Engineer: The target is a DUF3006 family protein from Halocatena, possibly a single domain of it: MTEYRVSFDAIEDEVAKLILYKDGEFQEHLRYRIEELPDGAERNHLGGDFRPEFDDEGTITALHYDEELSERKREEAKEGVKRFKEKLEDS

The starting design is an 89-residue minibinder: VRRYRSSRGRYLNLDLSDDDVDRALRLLRLIAEKESIPYSIRRAARIVAAIIRNPDEEPPEVARFDPPPTTLDELLDALARGPEITRVR

Modelled complex:
């Protein structure tokens, strides 16, 4: 089963930095000016995860925000930060 | 395996699985944003995350990890110790 996911990792100098994964495997760094984000993605989706839509040439034409996946990934990351903070307090 | 280095591997020499790239970027971003974490550590997290996101660019600052971490767990341990940050000329 082939699944694509795009993560919106950062905004740097008005450039959105995203990563495309295929079946959990890193494929490509994606960069868009904020005003040129594919349909469905906005600045306020920073930190979120999307299901991409492709045209016949393999270019992303839309990013469909996946709220459930985004929440799951966020919860996993928060647990990691909690462990990191415990590491700081024990040092 | 994705490789991320600064200073030709002298201070950062990561070998991350594809799954660990995703985890590292999420963790580093949240660490960088967490106000209860000391500023120097948050700044170092931002620097490392930028290296991962921009592997073809020279960073304006480097976090000096000694020894350089190679895994995500080693990176987090090194980050918690408070690396020195210096500007690149």
């Amino acid at each position: 089963m082939t699944e694509y996911r795009v993560s919106f990792d950062a905004i740097e100098d008005e450039v959105a930095k995203l990563i495309l994964y295929k079946d959990g495997e890193f494929q490509e760094h994606l960069r868009y000016r904020i005003e040129e984000l594919p349909d469905g993605a906005e600045r306020n989706h920073l930190g979120g995860d999307f299901r991409p839509e492709f045209d016949d040439e393999g270019t992303i034409t839309a990013l469909h925000y996946d709220e459930e996946l985004s929440e799951r990934k966020r919860e996993e990351a928060k647990e990691g930060v909690k462990r990191f903070k415990e590491k700081l307090e024990d040092s | 395996v994705r490789r991320y280095r600064s200073s030709r591997g002298r201070y950062l020499n990561l070998d991350l699985s594809d799954d660990d790239v995703d985890r590292a970027l999420r963790l580093l971003r949240l660490i960088a944003e967490k106000e209860s974490i000391p500023y120097s550590i948050r700044r170092a997290a931002r620097i490392v995350a930028a290296i991962i996101r921009n592997p073809d660019e020279e960073p304006p600052e480097v976090a000096r990890f000694d020894p350089p971490p190679t895994t995500l767990d080693e990176l987090l341990d090194a980050l918690a110790r408070g690396p020195e940050i210096t500007r690149v000329r």

How does it sit?

Analyst: Every structure and outcome here is a computed view of the interface, not an experimental finding. The binder's first helix lies across the target's strands and helix, with D22 and R26 forming salt bridges and L27 and L30 packing against the helix. Binder I31, I37, I41 and the third helix surround target F84, while binder R53 and N54 reach target E12, K17 and R31.

Engineer: What does the substitution V21L in the first helix do?

Analyst: It ranks far lower than the parent sequence. Valine only grazes target I19, Y21 and F26, yet the leucine variant has no reliable pose. There may be too little room for a longer side chain.

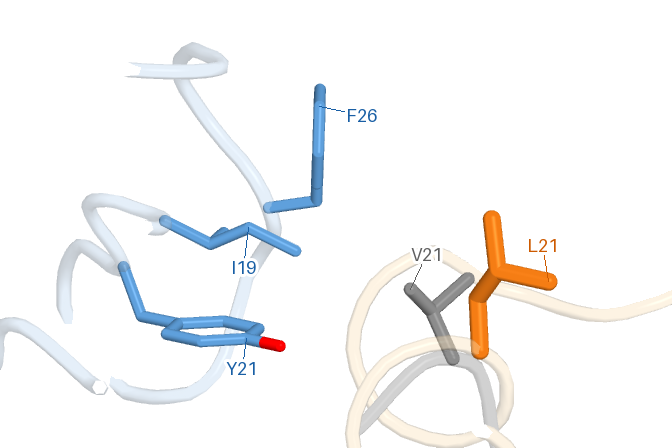
V21L overlaid on the parent pose near target I19, Y21 and F26, with the old side chain gray, the new one orange and target residues blue. Only one of the repeated predictions is pictured each time, with dashes for its possible hydrogen bonds; the text follows the consensus of the predictions, so the two can differ.

Engineer: And D77S with L79V, in the third helix?

Analyst: The pair underperforms badly in silico, leaving the binder's placement uncertain. In the parent sequence, D77 forms a salt bridge with target K87 and L79 packs against target F84. Serine lacks the charge and valine is shorter, so either could be responsible.

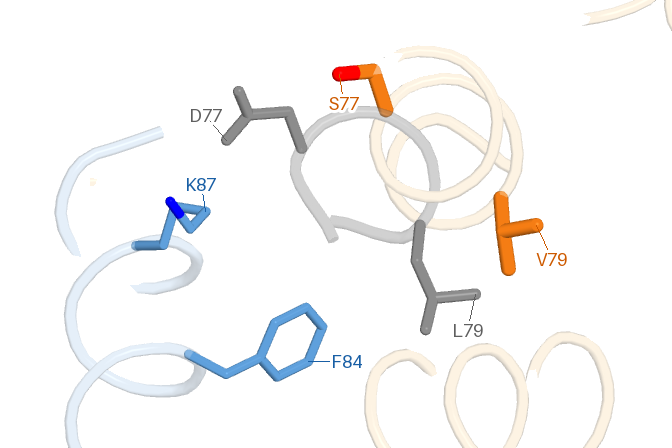
D77S and L79V overlaid on the parent pose beside target F84 and K87.

Engineer: What about R2Y near the N-terminus, with D22E in the first helix?

Analyst: This variant also ranks far lower, with no dependable pose. Binder R2 rests on target F26, while D22 bridges target R5 and K73 and hydrogen-bonds to Y21. Glutamate keeps the charge but may overreach, though the tyrosine could also be at fault.

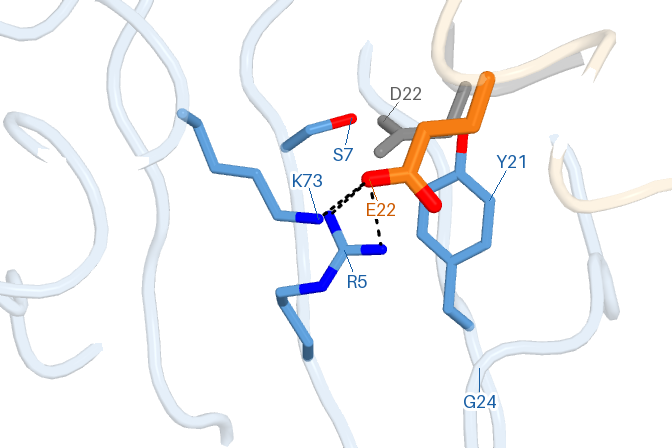
D22E with target R5, Y21 and K73.

Engineer: Suppose D22Q comes with the loop substitution D56Q?

Analyst: Together they rank far lower and give no convincing pose. Binder D56 has no stable contact in this parent sequence, so suspicion falls on position 22, where neutral glutamine cannot form the salt bridges to target R5 and K73.

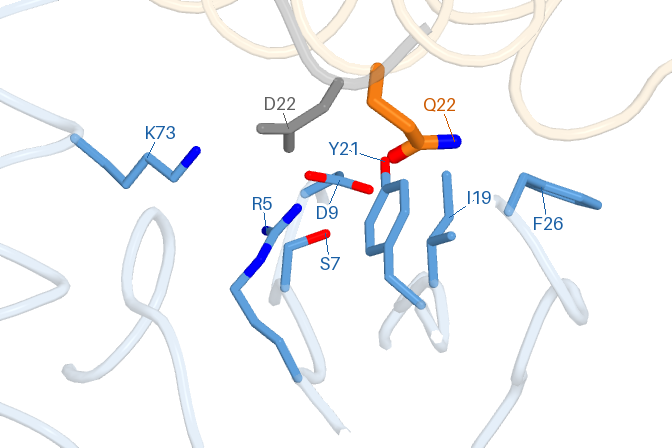
D22Q overlaid on the parent pose near target R5, Y21 and K73.

Engineer: How does L27V fare in the first helix?

Analyst: It outperforms the starting design in silico and becomes the parent sequence. Leucine covers target G80 and V81, whereas valine covers A77 and G80. The shorter side chain may fit closely against these small residues.

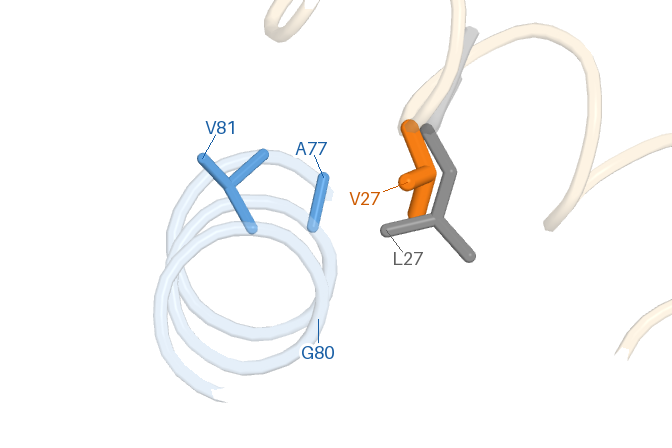
L27V against target A77, G80 and V81.

Engineer: What happens with D18E and R26I, in the same helix?

Analyst: The ranking drops sharply, and no clear pose emerges. Binder D18 hydrogen-bonds to the backbone of target F26, and binder R26 forms a salt bridge with target D49. Glutamate could disturb that hydrogen bond, and isoleucine has no charge to offer.

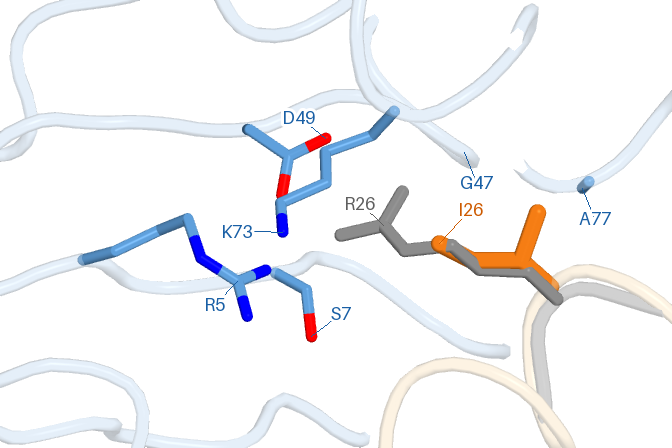
R26I near target R5, D49 and K73.

Engineer: And R26N alone?

Analyst: It ranks far lower too, without a trustworthy pose. Arginine lies along target K73 and reaches D49, despite the like charge of target R5 nearby. Asparagine is short and neutral, which suggests this position needs reach, positive charge or both.

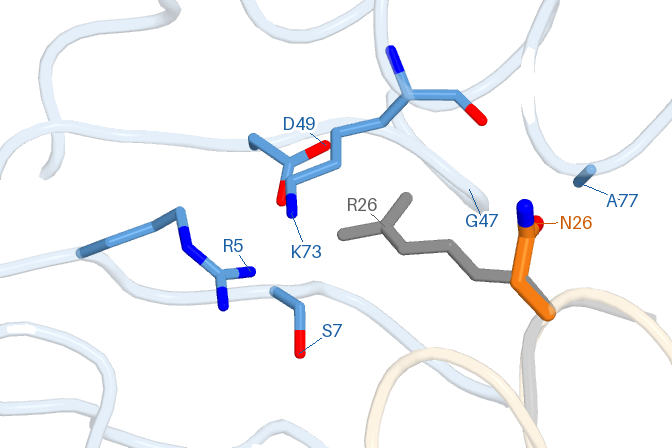
R26N overlaid on the parent pose near target R5, D49 and K73.

Engineer: What about I31F in the first helix, D56E in the loop and D77K in the third helix?

Analyst: This variant falls far below the parent sequence, with its pose unresolved. Binder I31 packs against target F84, D56 now pairs with target R31, and D77 with target K87. Phenylalanine might crowd the site and lysine might repel K87, but the effects cannot be separated.

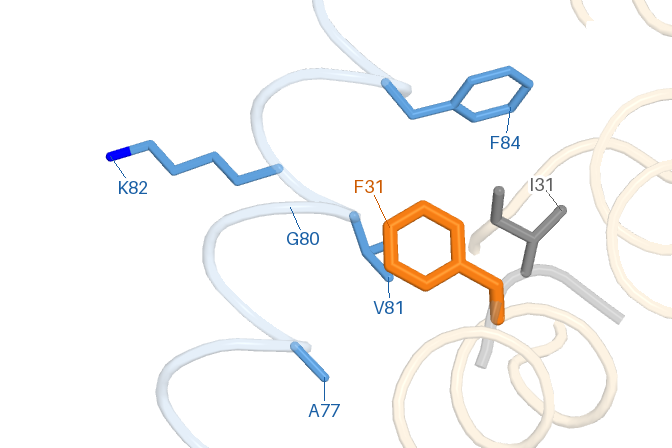
I31F overlaid on the parent pose beside target G80, V81 and F84.

Engineer: And D22A with N54D in the loop and D73L in the third helix?

Analyst: They underperform heavily in silico and yield no reliable pose. Alanine cannot keep the salt bridges to target R5 and K73. Binder N54 hydrogen-bonds to target E12 and K17, so aspartate there puts two acids close together. Binder D73 has no lasting contact. No single cause is established.

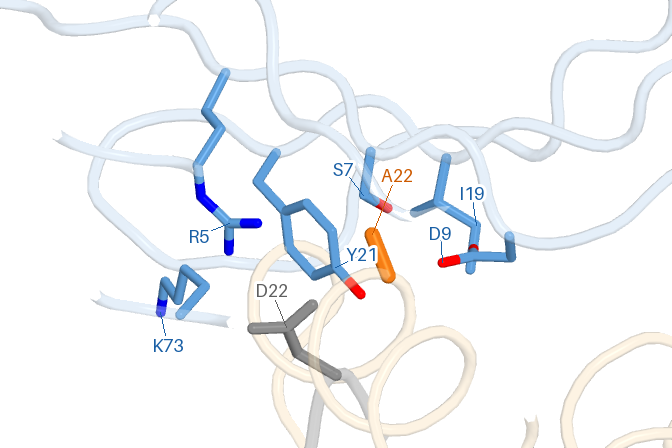
D22A overlaid on the parent pose near target R5, Y21 and K73.

Engineer: What comes of V27L with the loop substitutions K34D and S36D?

Analyst: The combination ranks higher and is the new parent sequence. Binder K34 sits against the like-charged target K85, to which S36 hydrogen-bonds, and both aspartates form salt bridges with it instead. Leucine covers target A77, G80 and V81. Since valine ranks above leucine in the starting design, the acids probably supply the gain, though neither is isolated.

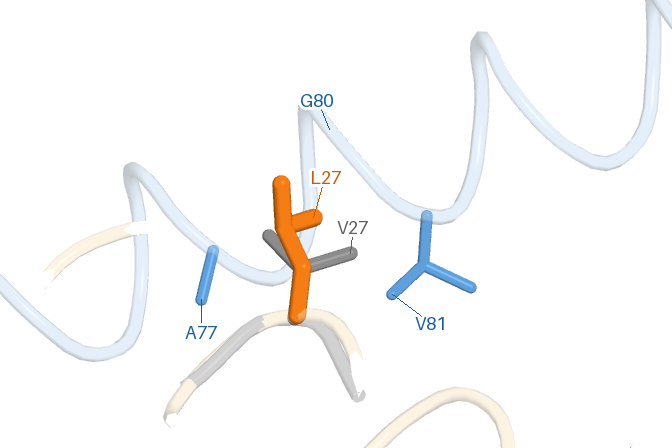
V27L against target A77, G80 and V81.

Engineer: How does D18N do in the first helix?

Analyst: It ranks lower. Asparagine removes a like-charge pairing with target E25, but loses the packing and backbone hydrogen bond at target F26, and binder R2 leaves F26 too. Those contacts seem to matter more than the repulsion.

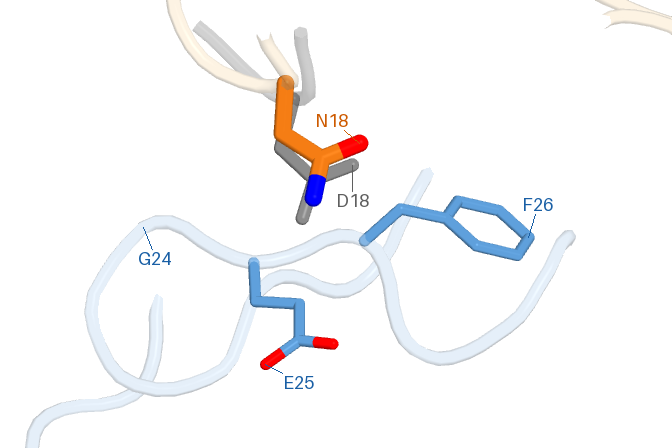
D18N beside target G24, E25 and F26.

Engineer: And R29H, further along that helix?

Analyst: The ranking is about level, so the parent sequence stays. Arginine only brushes target D9 and G47, and histidine makes no persistent contact, as would suit a peripheral position.

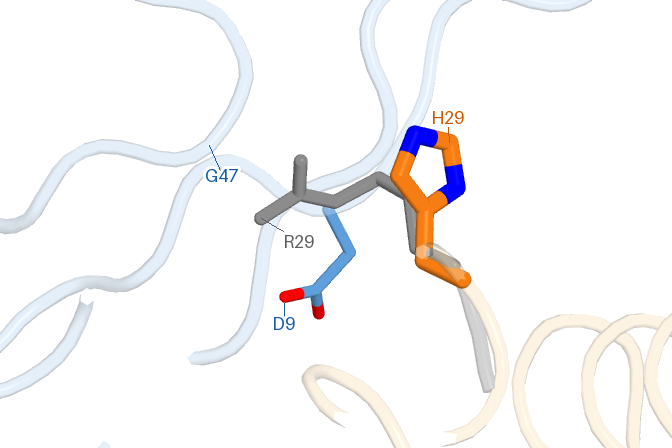
R29H near target D9 and G47.

Engineer: What about D36Q in the loop with R53K in the second helix?

Analyst: The variant ranks far lower. Glutamine trades the salt bridge to target K85 for a hydrogen bond and packing. Lysine keeps the bridge to target E12 but loses contact with K17, and binder D18 loses its hydrogen bond to target F26. These modest changes do not fully explain so large a drop.

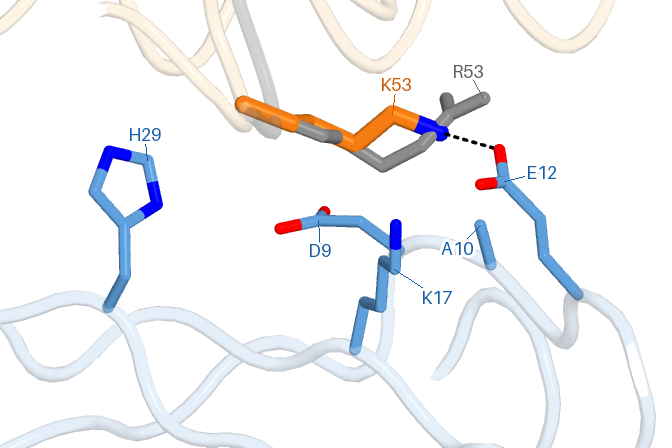
R53K among target A10, E12, K17 and H29.

Engineer: And N54D with L76I in the third helix?

Analyst: They roughly tie with the parent sequence, which is retained. Aspartate replaces hydrogen bonds with salt bridges to target K17 and R31, perhaps offset by repulsion from target E12. Isoleucine packs against target F84 as leucine does.

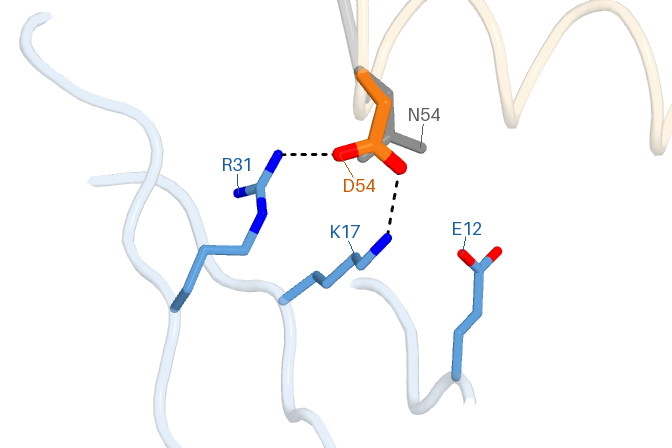
N54D with target E12, K17 and R31.

Engineer: What do D56A, L76V and L79I do together?

Analyst: They rank about the same and are not kept. Both third-helix replacements still touch target F84, which appears to accept several branched hydrophobic side chains. Alanine loses the salt bridge to target R31, but binder E57 takes it over.

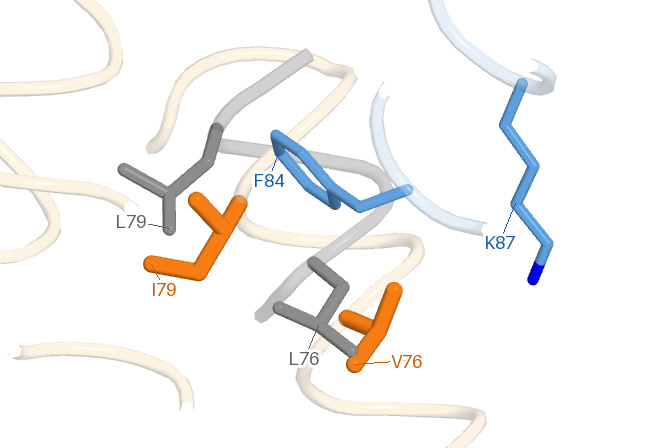
L76V and L79I beside target F84 and K87.

Engineer: How about R2L with R26K?

Analyst: This pair outperforms the parent sequence in silico and replaces it. Lysine keeps arginine's contacts with target D49, K73 and the G47 backbone, without the close like charge of target R5. Leucine gives up the contact with target F26. Reduced repulsion is a plausible reason, but neither substitution appears alone.

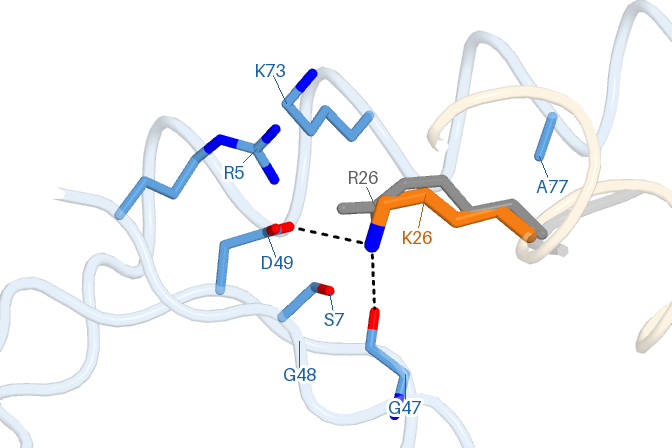
R26K among target R5, G47, D49 and K73.

Engineer: And Y4P near the N-terminus with L30G in the first helix?

Analyst: They rank far lower, and the pose moves. Leucine packs against target A77, K78 and V81, whereas glycine scarcely reaches V81 and may destabilize the helix. Binder K26 also loses its hydrogen bond to target G47. Proline just grazes target Q27, where tyrosine has no regular contact, but could share the blame.

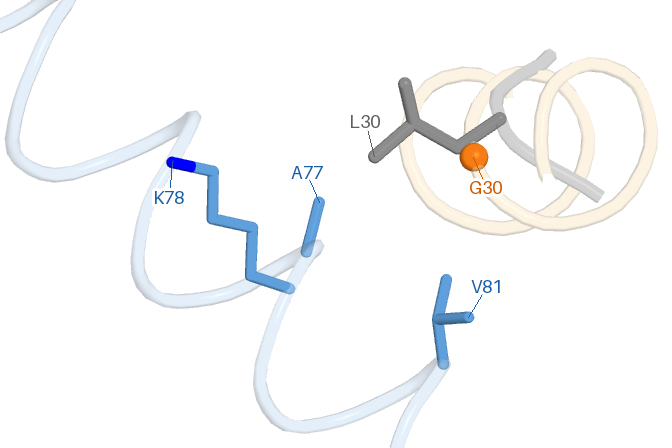
L30G facing target A77, K78 and V81.

Engineer: What does L30F do?

Analyst: Its ranking barely changes, so leucine stays. Phenylalanine keeps the same packing and adds target R74. The site seems to have room for a ring without rewarding it.

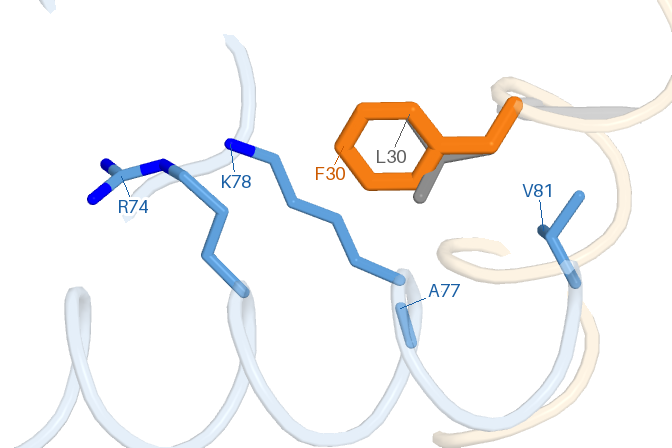
L30F against target R74, A77, K78 and V81.

Engineer: And D56N in the loop?

Analyst: It ranks on a par with the parent sequence and is not adopted. The salt bridge to target R31 disappears, while binder N54 gains a hydrogen bond to that arginine. The bridge looks dispensable.

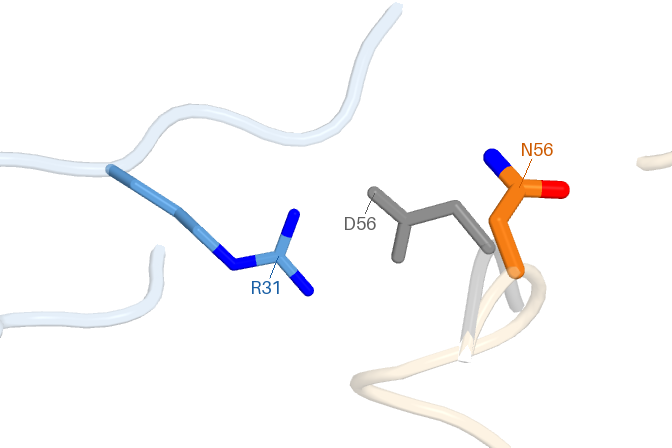
D56N near target R31.

Engineer: Which design comes out best overall?

Analyst: The one carrying R2L, R26K, K34D and S36D, with leucine restored at position 27. It ranks far higher than the start, and its interface is confidently predicted.

Its sequence is: VLRYRSSRGRYLNLDLSDDDVDRALKLLRLIAEDEDIPYSIRRAARIVAAIIRNPDEEPPEVARFDPPPTTLDELLDALARGPEITRVR

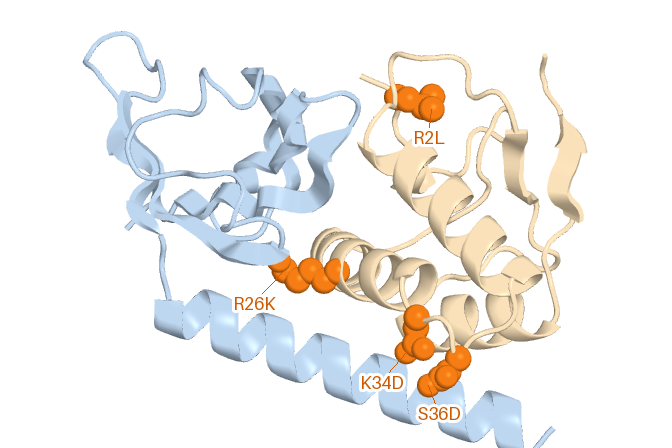
The final complex, with the target pale blue, the binder pale orange and side chains that differ from the start as orange spheres.

Engineer: So what does this target want from a binder?

Analyst: The predictions favor hydrophobic packing along the target's helix, flanked by matched charges. Binder position 27 takes leucine or valine over target A77 and G80, and position 30 takes leucine or phenylalanine. Binder I31, I37, I41, L76 and A80 cover target F84, with some freedom among branched side chains at 76 and 79.

For polar contacts, they favor aspartate at binder 18 for the target F26 backbone, at 22 for target R5 and K73, at 34 and 36 for target K85, and at 77 for target K87. Binder 26 suits a long positive side chain reaching target D49, and R53 pairs with target E12. Apart from 18 and 26, these charge preferences rest on combined substitutions. Binder 29, 54 and 56 appear more forgiving.

The clearest things to avoid are leucine at binder 21 and asparagine at 18 or 26. Replacing D22 or D77, or reducing L30 to glycine, also looks risky, since every variant that does so ranks far lower.